The binder covered a patch of strands and loops on a DUF1801 domain-containing protein from Bacteroidota, where aromatic and methionine side chains lay among lysines and arginines. Nothing was measured: all structures and effects on binding were computed.

Target: MLEDLNNFYLNKAEPERSVFMALRHIIINFDQEITEAWKYRMPCFCYRGKPFCYLWKDKVSEAPYLLVVKGGQIDHPSLVQGNRAKMKILPIDVAQDIPINEIKEVLTLAKALY

Starting binder, a 63-residue minibinder: QSFSEEEIEEFFRRNPEAREYYERARANPDEADPEIMAELFVDDEDASPILNYLADLLEELAQ

Structure prediction before any mutation:
């Protein structure tokens, strides 16, 4: 479990490895009550003992994204629902700077729902 | 944590949508998508341990 979580981050080619590591850092440091777990073979960030968001990637393009657990309750231009019933994603373009401000806006809105 | 075949069958009996996903993903690795389980049980953290076990079984089969 801990080994699998570390391998998720370490067993990727650049630039995805650096992007996932930066996203991990942004989420963990967003709030001191956030913890990291390994669920469904994804990094799961929990707030108050409940899933808050995951890190994952598009199956075809391999583009990273944040999977926001309560995303369906959030109206934000950076969030995309697609075919999801309850969650939304914040897609990350590895060719651009990490959108730190948009990520923090979304995490702030999500946290308010807990 | 591990689960017996009886425990898994009881879980699938109570959660037919999980059985349907697991059987599909087991038969076709291209349909394995962990986000599906996370979304199906977003409101049910008690299911998380057995779902994690099932995800590990699917990964083991894909090797």
């Amino acid at each position: 479990m801990l080994e699998d979580l570390n391998n998720f981050y370490l067993n990727k080619a650049e630039p995805e490895r650096s992007v996932f590591m930066a996203l991990r850092h942004i989420i963990i440091n967003f709030d001191q009550e956030i913890t990291e777990a390994w669920k469904y073979r994804m990094p799961c960030f929990c707030y108050r003992g409940k899933p808050f968001c995951y890190l994952w990637k598009d199956k075809v393009s391999e583009a990273p994204y944040l999977l926001v657990v309560k995303g369906g309750q959030i109206d934000h231009p950076s969030l995309v629902q697609g075919n999801r019933a309850k969650m939304k994603i914040l897609p990350i373009d590895v060719a651009q700077d990490i959108p730190i401000n948009e990520i923090k806006e979304v995490l702030t809105l999500a946290k308010a729902l807990y | 944590q591990s689960f017996s075949e009886e425990e898994i069958e009881e879980f699938f009996r109570r959660n037919p949508e999980a059985r349907e996903y697991y059987e599909r993903a087991r038969a076709n690795p291209d349909e394995a998508d962990p986000e599906i389980m996370a979304e199906l049980f977003v409101d049910d953290e008690d299911a998380s341990p057995i779902l994690n076990y099932l995800a590990d079984l699917l990964e083991e089969l894909a090797q």

The binder's third helix lay across target Y40, M42, Y54 and W56 and reached the R84–M87 loop, while its fourth ran past target K39, Y40 and R41. Each mutant was compared with its parent, the best design up to that point.

## Mutant 1: positions 43 and 45

With D to E at position 43 and E to D at position 45, the binder was predicted to lose affinity. Loop residue D43 had formed a salt bridge with target K86, which glutamate only grazed. In the fourth helix, the shorter D45 still paired with target K39 but no longer reached target P51. Either loss could have mattered.

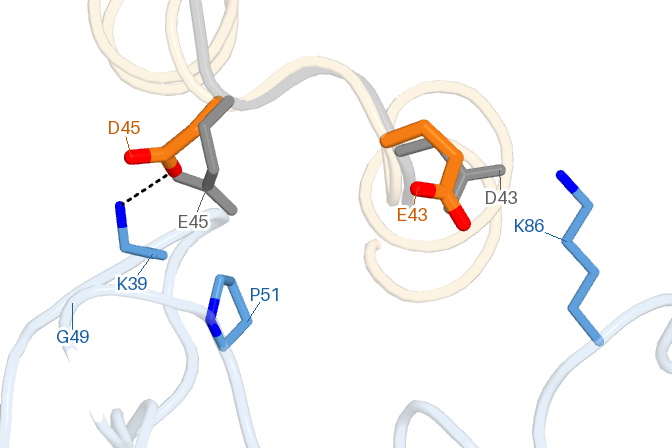
D to E at 43 and E to D at 45, with old side chains gray, new ones orange, and target K39, P51 and K86 blue. These views use one predicted model apiece and draw its polar contacts as dashes; the description keeps to bonds found in a majority of the models.

## Mutant 2: positions 37 and 51

M to L at position 37 and L to A at position 51 made a much tighter binder in the model. These residues, in the third and fourth helices, rested against target Y40 before and after. The backbone of binder A32 gained a hydrogen bond to target K59, while A55 left target R41. Less bulk may have seated the tyrosine better, though neither edit was isolated. This mutant became the parent.

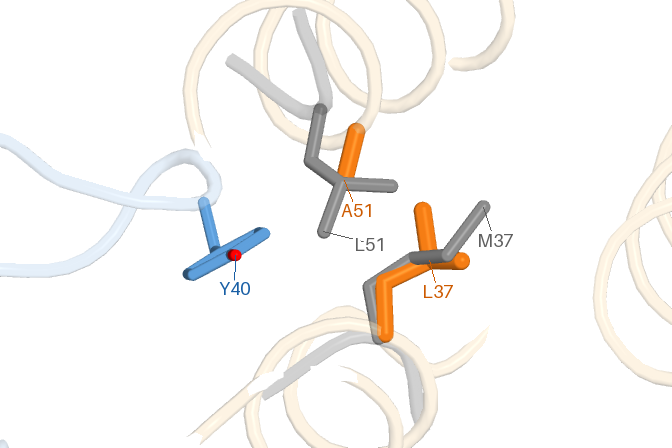
M to L at 37 and L to A at 51, beside target Y40.

## Mutant 3: position 52

N to R at position 52 was expected to come out about level with the parent. In the fourth helix, asparagine had touched target Y40 and hydrogen-bonded to its backbone. Arginine lost that bond and brought positive charge near target K39, but lay against both residues, perhaps in compensation. The parent was kept.

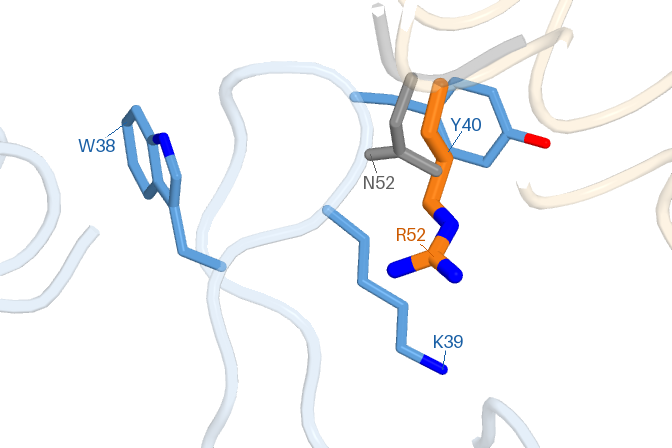
N to R at 52, with target W38, K39 and Y40.

## Mutant 4: position 34

For P to G at position 34, the computed effect on binding was strongly negative. The proline, in the third helix, had nestled against target M42 and W56; with glycine, the binder could not be placed reliably. Removing the ring probably cost both nonpolar contact and backbone rigidity.

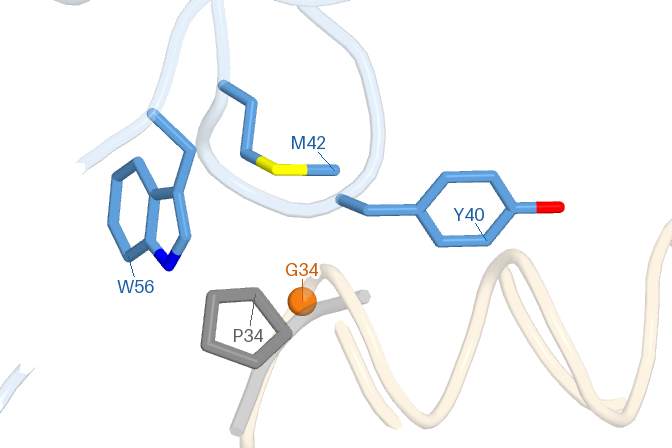
P to G at 34, with target Y40, M42 and W56.

## Mutant 5: position 35

Modelling placed E to K at position 35 far below the parent. This third-helix glutamate had hydrogen-bonded to target Y65 and paired with target R84. Lysine kept only the contact with target L67 and set its charge beside the arginine, presumably turning attraction into repulsion.

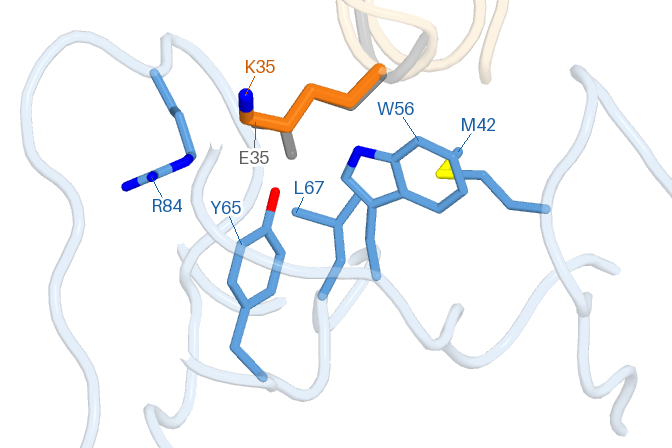
E to K at 35, with target Y65, L67 and R84.

## Mutant 6: positions 29 and 52

The mutant with P to F at position 29 and N to K at position 52 was predicted to lose much of its affinity. Loop residue 29, previously without a stable contact, now met target R41. K52 lost the bond to the target Y40 backbone and approached target K39. Arginine had done likewise harmlessly, so suspicion fell partly on replacing the proline, which may have shaped the loop.

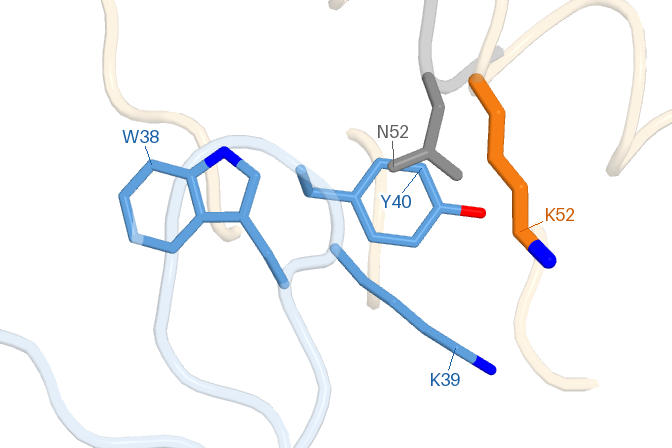
N to K at 52, with target W38, K39 and Y40.

## Mutant 7: positions 38 and 52

A to M at position 38 and N to Y at position 52 gave a much looser modelled binder. In the third helix, A38 had fitted against target Y40 and Y54; methionine also reached target M42 and M87. Y52 scarcely met target Y40. The binder shifted, and its E39 lost a hydrogen bond to the target K86 backbone, suggesting that the added bulk displaced it.

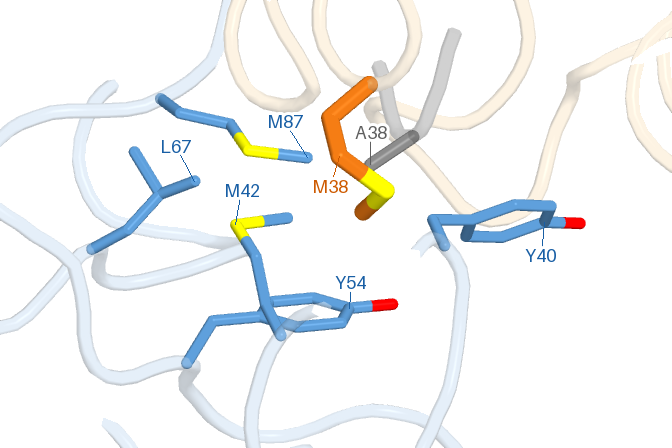
A to M at 38, with target Y40, M42, Y54 and M87.

## Mutant 8: position 43

D to T at position 43 was expected to fall far behind the parent. Neutral threonine lost the salt bridge to target K86 and found no lasting partner. Binder A51 and N52 also lost interactions with target Y40, so the disturbance apparently spread beyond this loop.

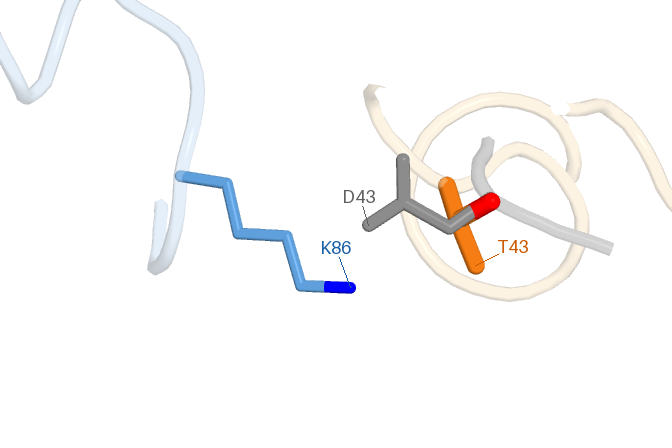
D to T at 43, beside target K86.

## Mutant 9: position 48

For S to E at position 48, the computed effect on binding was positive. This fourth-helix serine had only brushed target K39 and Y40. Glutamate lay along both and formed a salt bridge with the lysine, apparently supplying both reach and complementary charge. The edit was carried forward in the new parent.

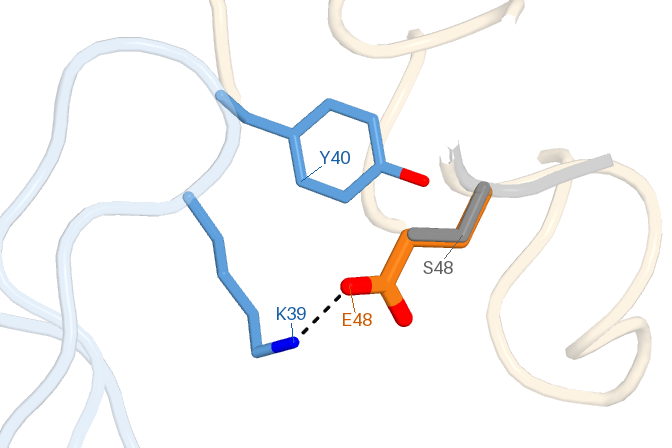
S to E at 48, with target K39 and Y40.

## Mutant 10: positions 39 and 48

Modelling put E to S at position 39 with E to D at position 48 far below the parent. From the third helix, binder E39 had stretched along target R84–M87, hydrogen-bonding to the backbone of A85, K86 and M87. Serine, probably too short, just grazed M87. D48 kept the salt bridge to target K39 but traded packing for a hydrogen bond to target Y40.

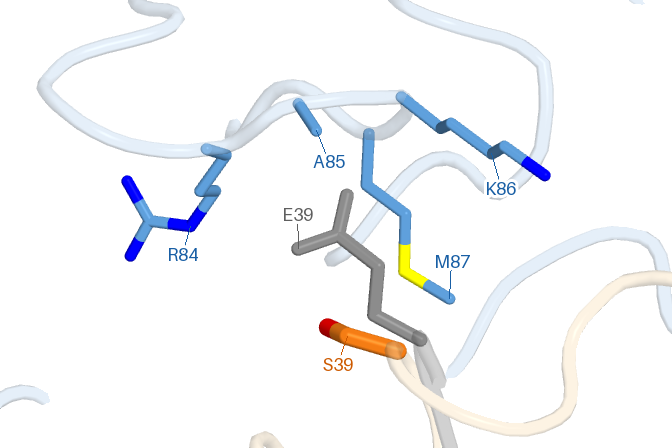
E to S at 39, with target R84, A85, K86 and M87.

## Mutant 11: position 43

With D to E at position 43 alone, the binder was predicted to keep roughly the parent's affinity. The longer acid switched its salt bridge from target K86 to K70, so either lysine seemed to serve. This hinted that position 45 had hurt mutant 1, although the parents differed. The edit was not retained.

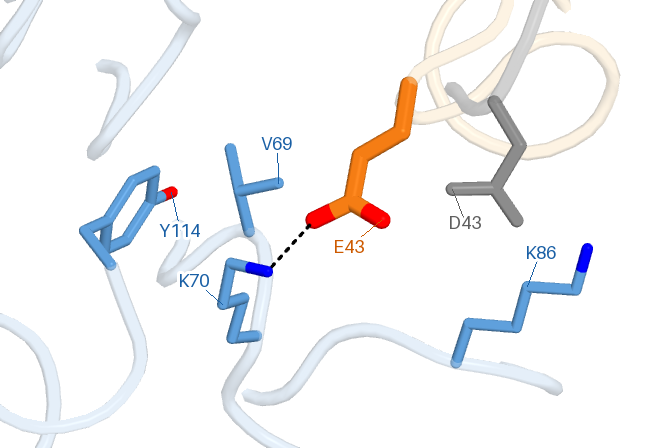
D to E at 43, with target K70 and K86.

## Mutant 12: positions 37 and 59

L to D at position 37 and E to D at position 59 made a far looser binder in the model. In the fourth helix, D59 kept its contact with target R41 and added a salt bridge. D37 still touched target Y40, but placed a carboxylate where leucine had covered the ring. The cost of shielding that charge from water was the likelier cause.

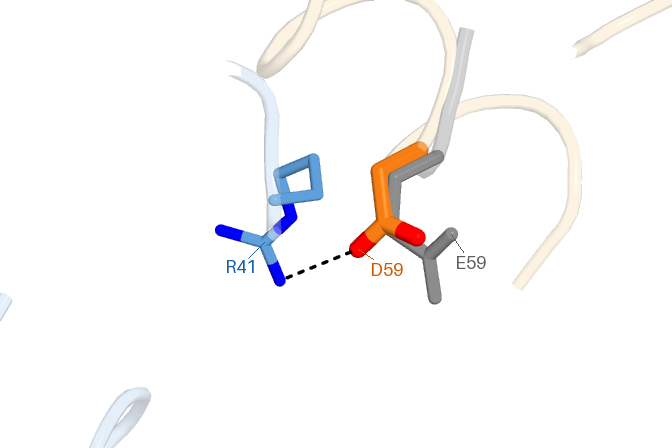
E to D at 59, beside target R41.

## Mutant 13: position 48

E to D at position 48 alone was expected to trail the parent. Aspartate again paired with target K39 and hydrogen-bonded to target Y40, but no longer lay against them. Glutamate's extra methylene therefore seemed to matter. The greater loss in mutant 10 suggested that its serine had added a cost.

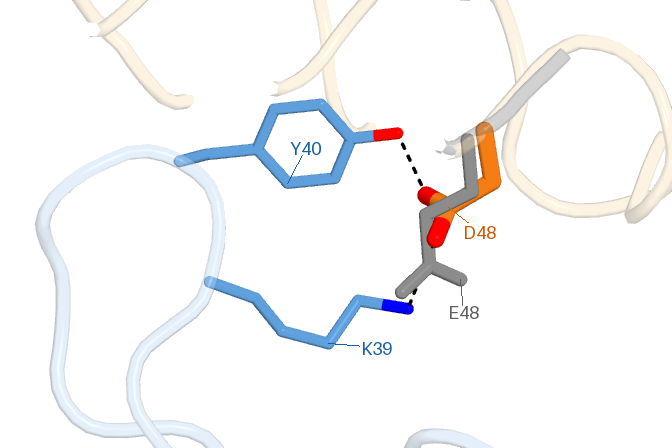
E to D at 48, with target K39 and Y40.

## Mutant 14: positions 33 and 34

For D to Y at position 33 with P to D at position 34, the computed effect on binding was strongly negative. Loop residue 33 exchanged a hydrogen bond to target W56 for contact with target K59, which lost its bond to the binder's D30 backbone. Residue 34 left target M42 and W56 for Y40 and R41. An acid probably suited the proline's nonpolar site poorly, though both edits could have contributed.

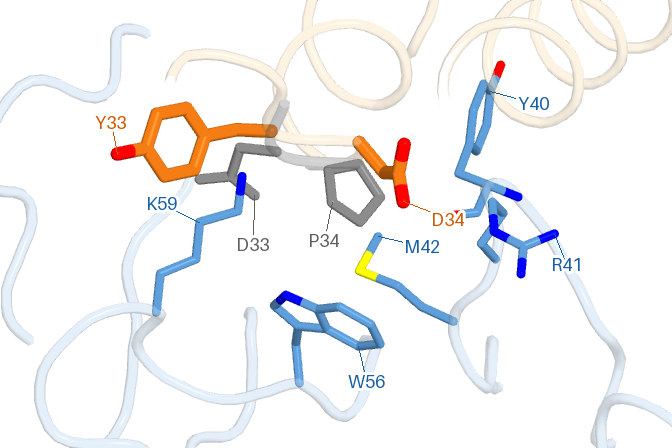
D to Y at 33 and P to D at 34, with target Y40, R41, M42, W56 and K59.

## Mutant 15: positions 34 and 39

Modelling placed P to Q at position 34 with E to K at position 39 far below the parent. No reliable binding arrangement emerged, so the new contacts were unknown. The mutant lacked the proline that had met target M42 and W56, and offered positive charge to the loop bearing target R84 and K86. Either might have sufficed.

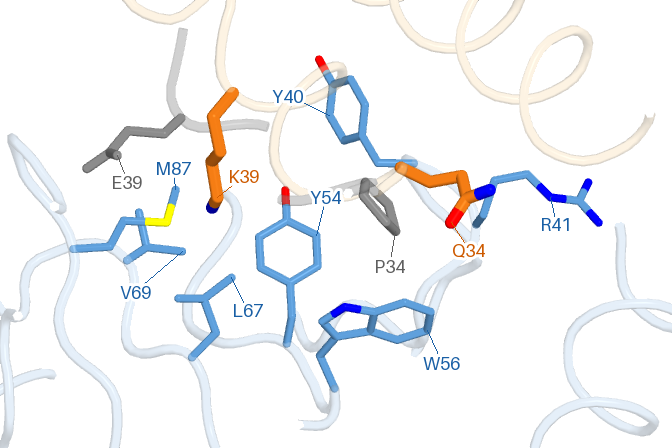
P to Q at 34 and E to K at 39, laid onto the parent's pose, with target Y40, W56, L67 and M87.

## Mutant 16: position 39

With E to Y at position 39, the binder was predicted to lose much of its affinity. Of the target's R84–M87 loop, tyrosine touched only A85, and the backbone hydrogen bonds vanished. Binder E48 also came away from target Y40. The rigid ring apparently could not follow the loop as glutamate had.

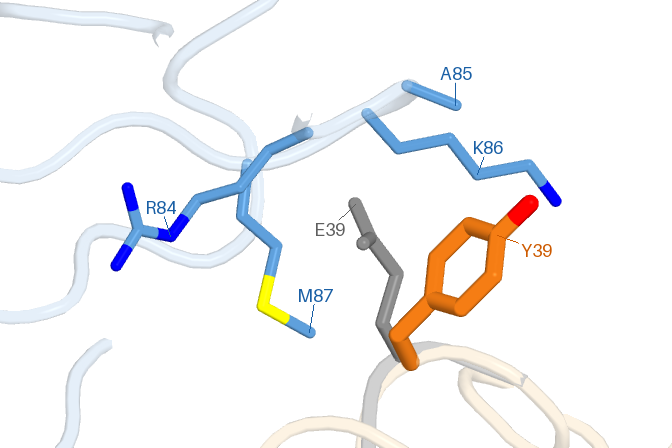
E to Y at 39, with target R84, A85, K86 and M87.

## Mutant 17: position 31

E to Q at position 31 left the modelled binder neither appreciably tighter nor looser. Both versions of this loop residue only skimmed target K59, so the charge probably contributed little. The parent stood.

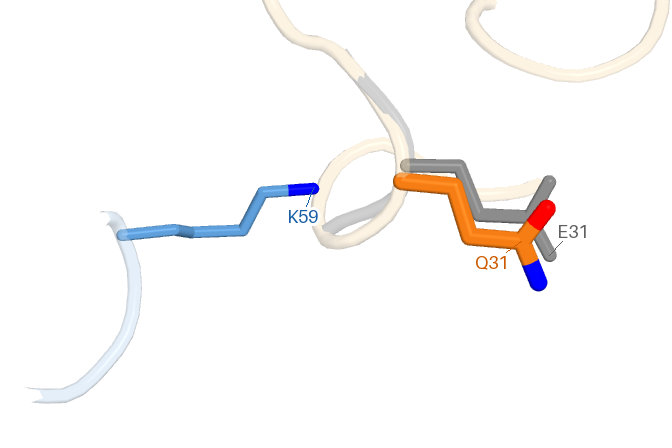
E to Q at 31, beside target K59.

## Mutant 18: position 42

V to I at position 42 was expected to finish about even with the parent. Isoleucine kept this loop residue's contacts with target K86 and M87 and added target V69, while binder D43 lost its salt bridge to K86. Gain and loss may have cancelled, and valine was kept. That bridge alone thus seemed insufficient to explain mutant 8.

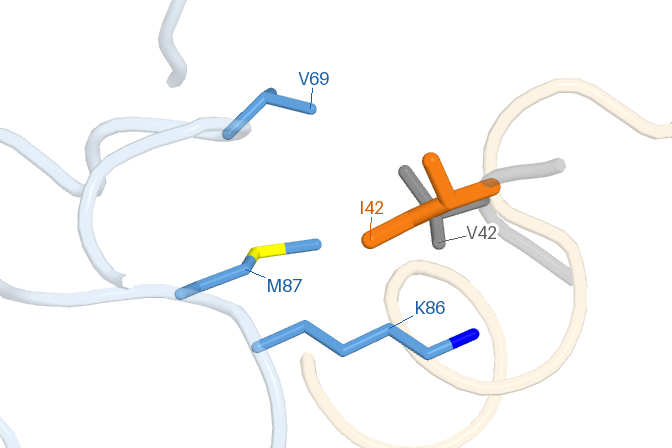
V to I at 42, with target V69, K86 and M87.

## Mutant 19: position 39

For E to Q at position 39, the computed effect on binding was essentially flat. Glutamine still lay against target R84 and M87 but lost the backbone hydrogen bonds. Their loss at so little cost was unexpected, and suggested that size and shape mattered more here than charge. Glutamate stayed.

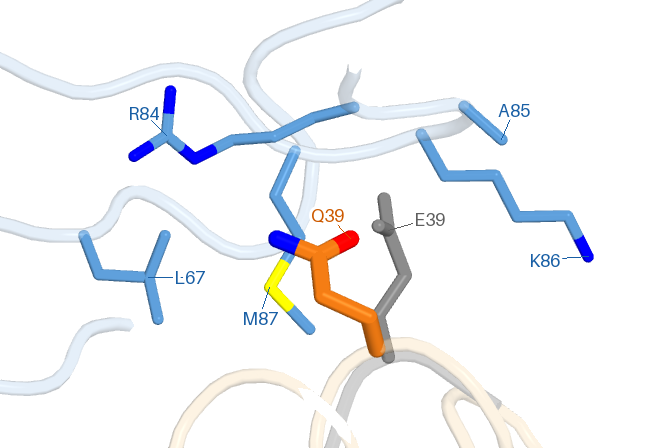
E to Q at 39, with target R84, A85, K86 and M87.

## The design and its target

The best design was mutant 9, carrying M to L at position 37, L to A at position 51 and S to E at position 48. It had a confidently modelled interface and was predicted to bind far better than the starting binder.

Final binder: QSFSEEEIEEFFRRNPEAREYYERARANPDEADPEILAELFVDDEDAEPIANYLADLLEELAQ

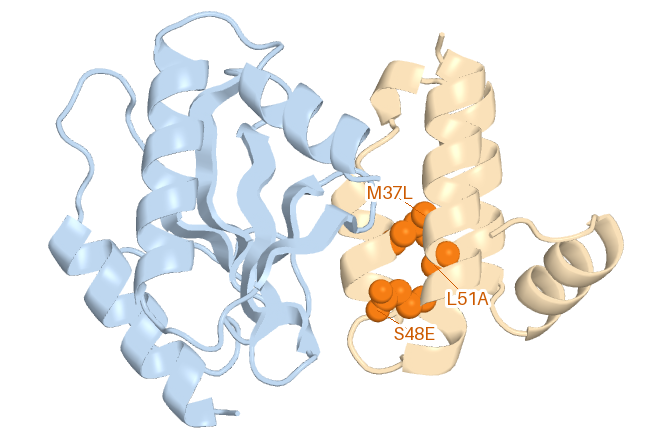
The final complex, with the target pale blue, the binder pale orange, and side chains changed from the start as orange spheres.

The predictions favored a compact nonpolar surface around target Y40, made of binder L37, A38 and A51, with P34 against target M42 and W56. Around it they favored acids facing the target's basic residues: glutamate at 35 for R84 and Y65, glutamate at 48 reaching along K39 and Y40, and either acid at 43 for K86 or K70. Position 39 called for glutamate or the similarly shaped glutamine along the target's R84–M87 loop. Glutamine at 31, isoleucine at 42 and arginine at 52 were each tolerated.

The clearest things to avoid were glycine at 34, lysine at 35, tyrosine at 39, threonine at 43 and the shorter acid at 48. Charge at 37, bulk at 38, serine or lysine at 39 and loss of the proline at 29 were also suspect, though seen only in paired edits.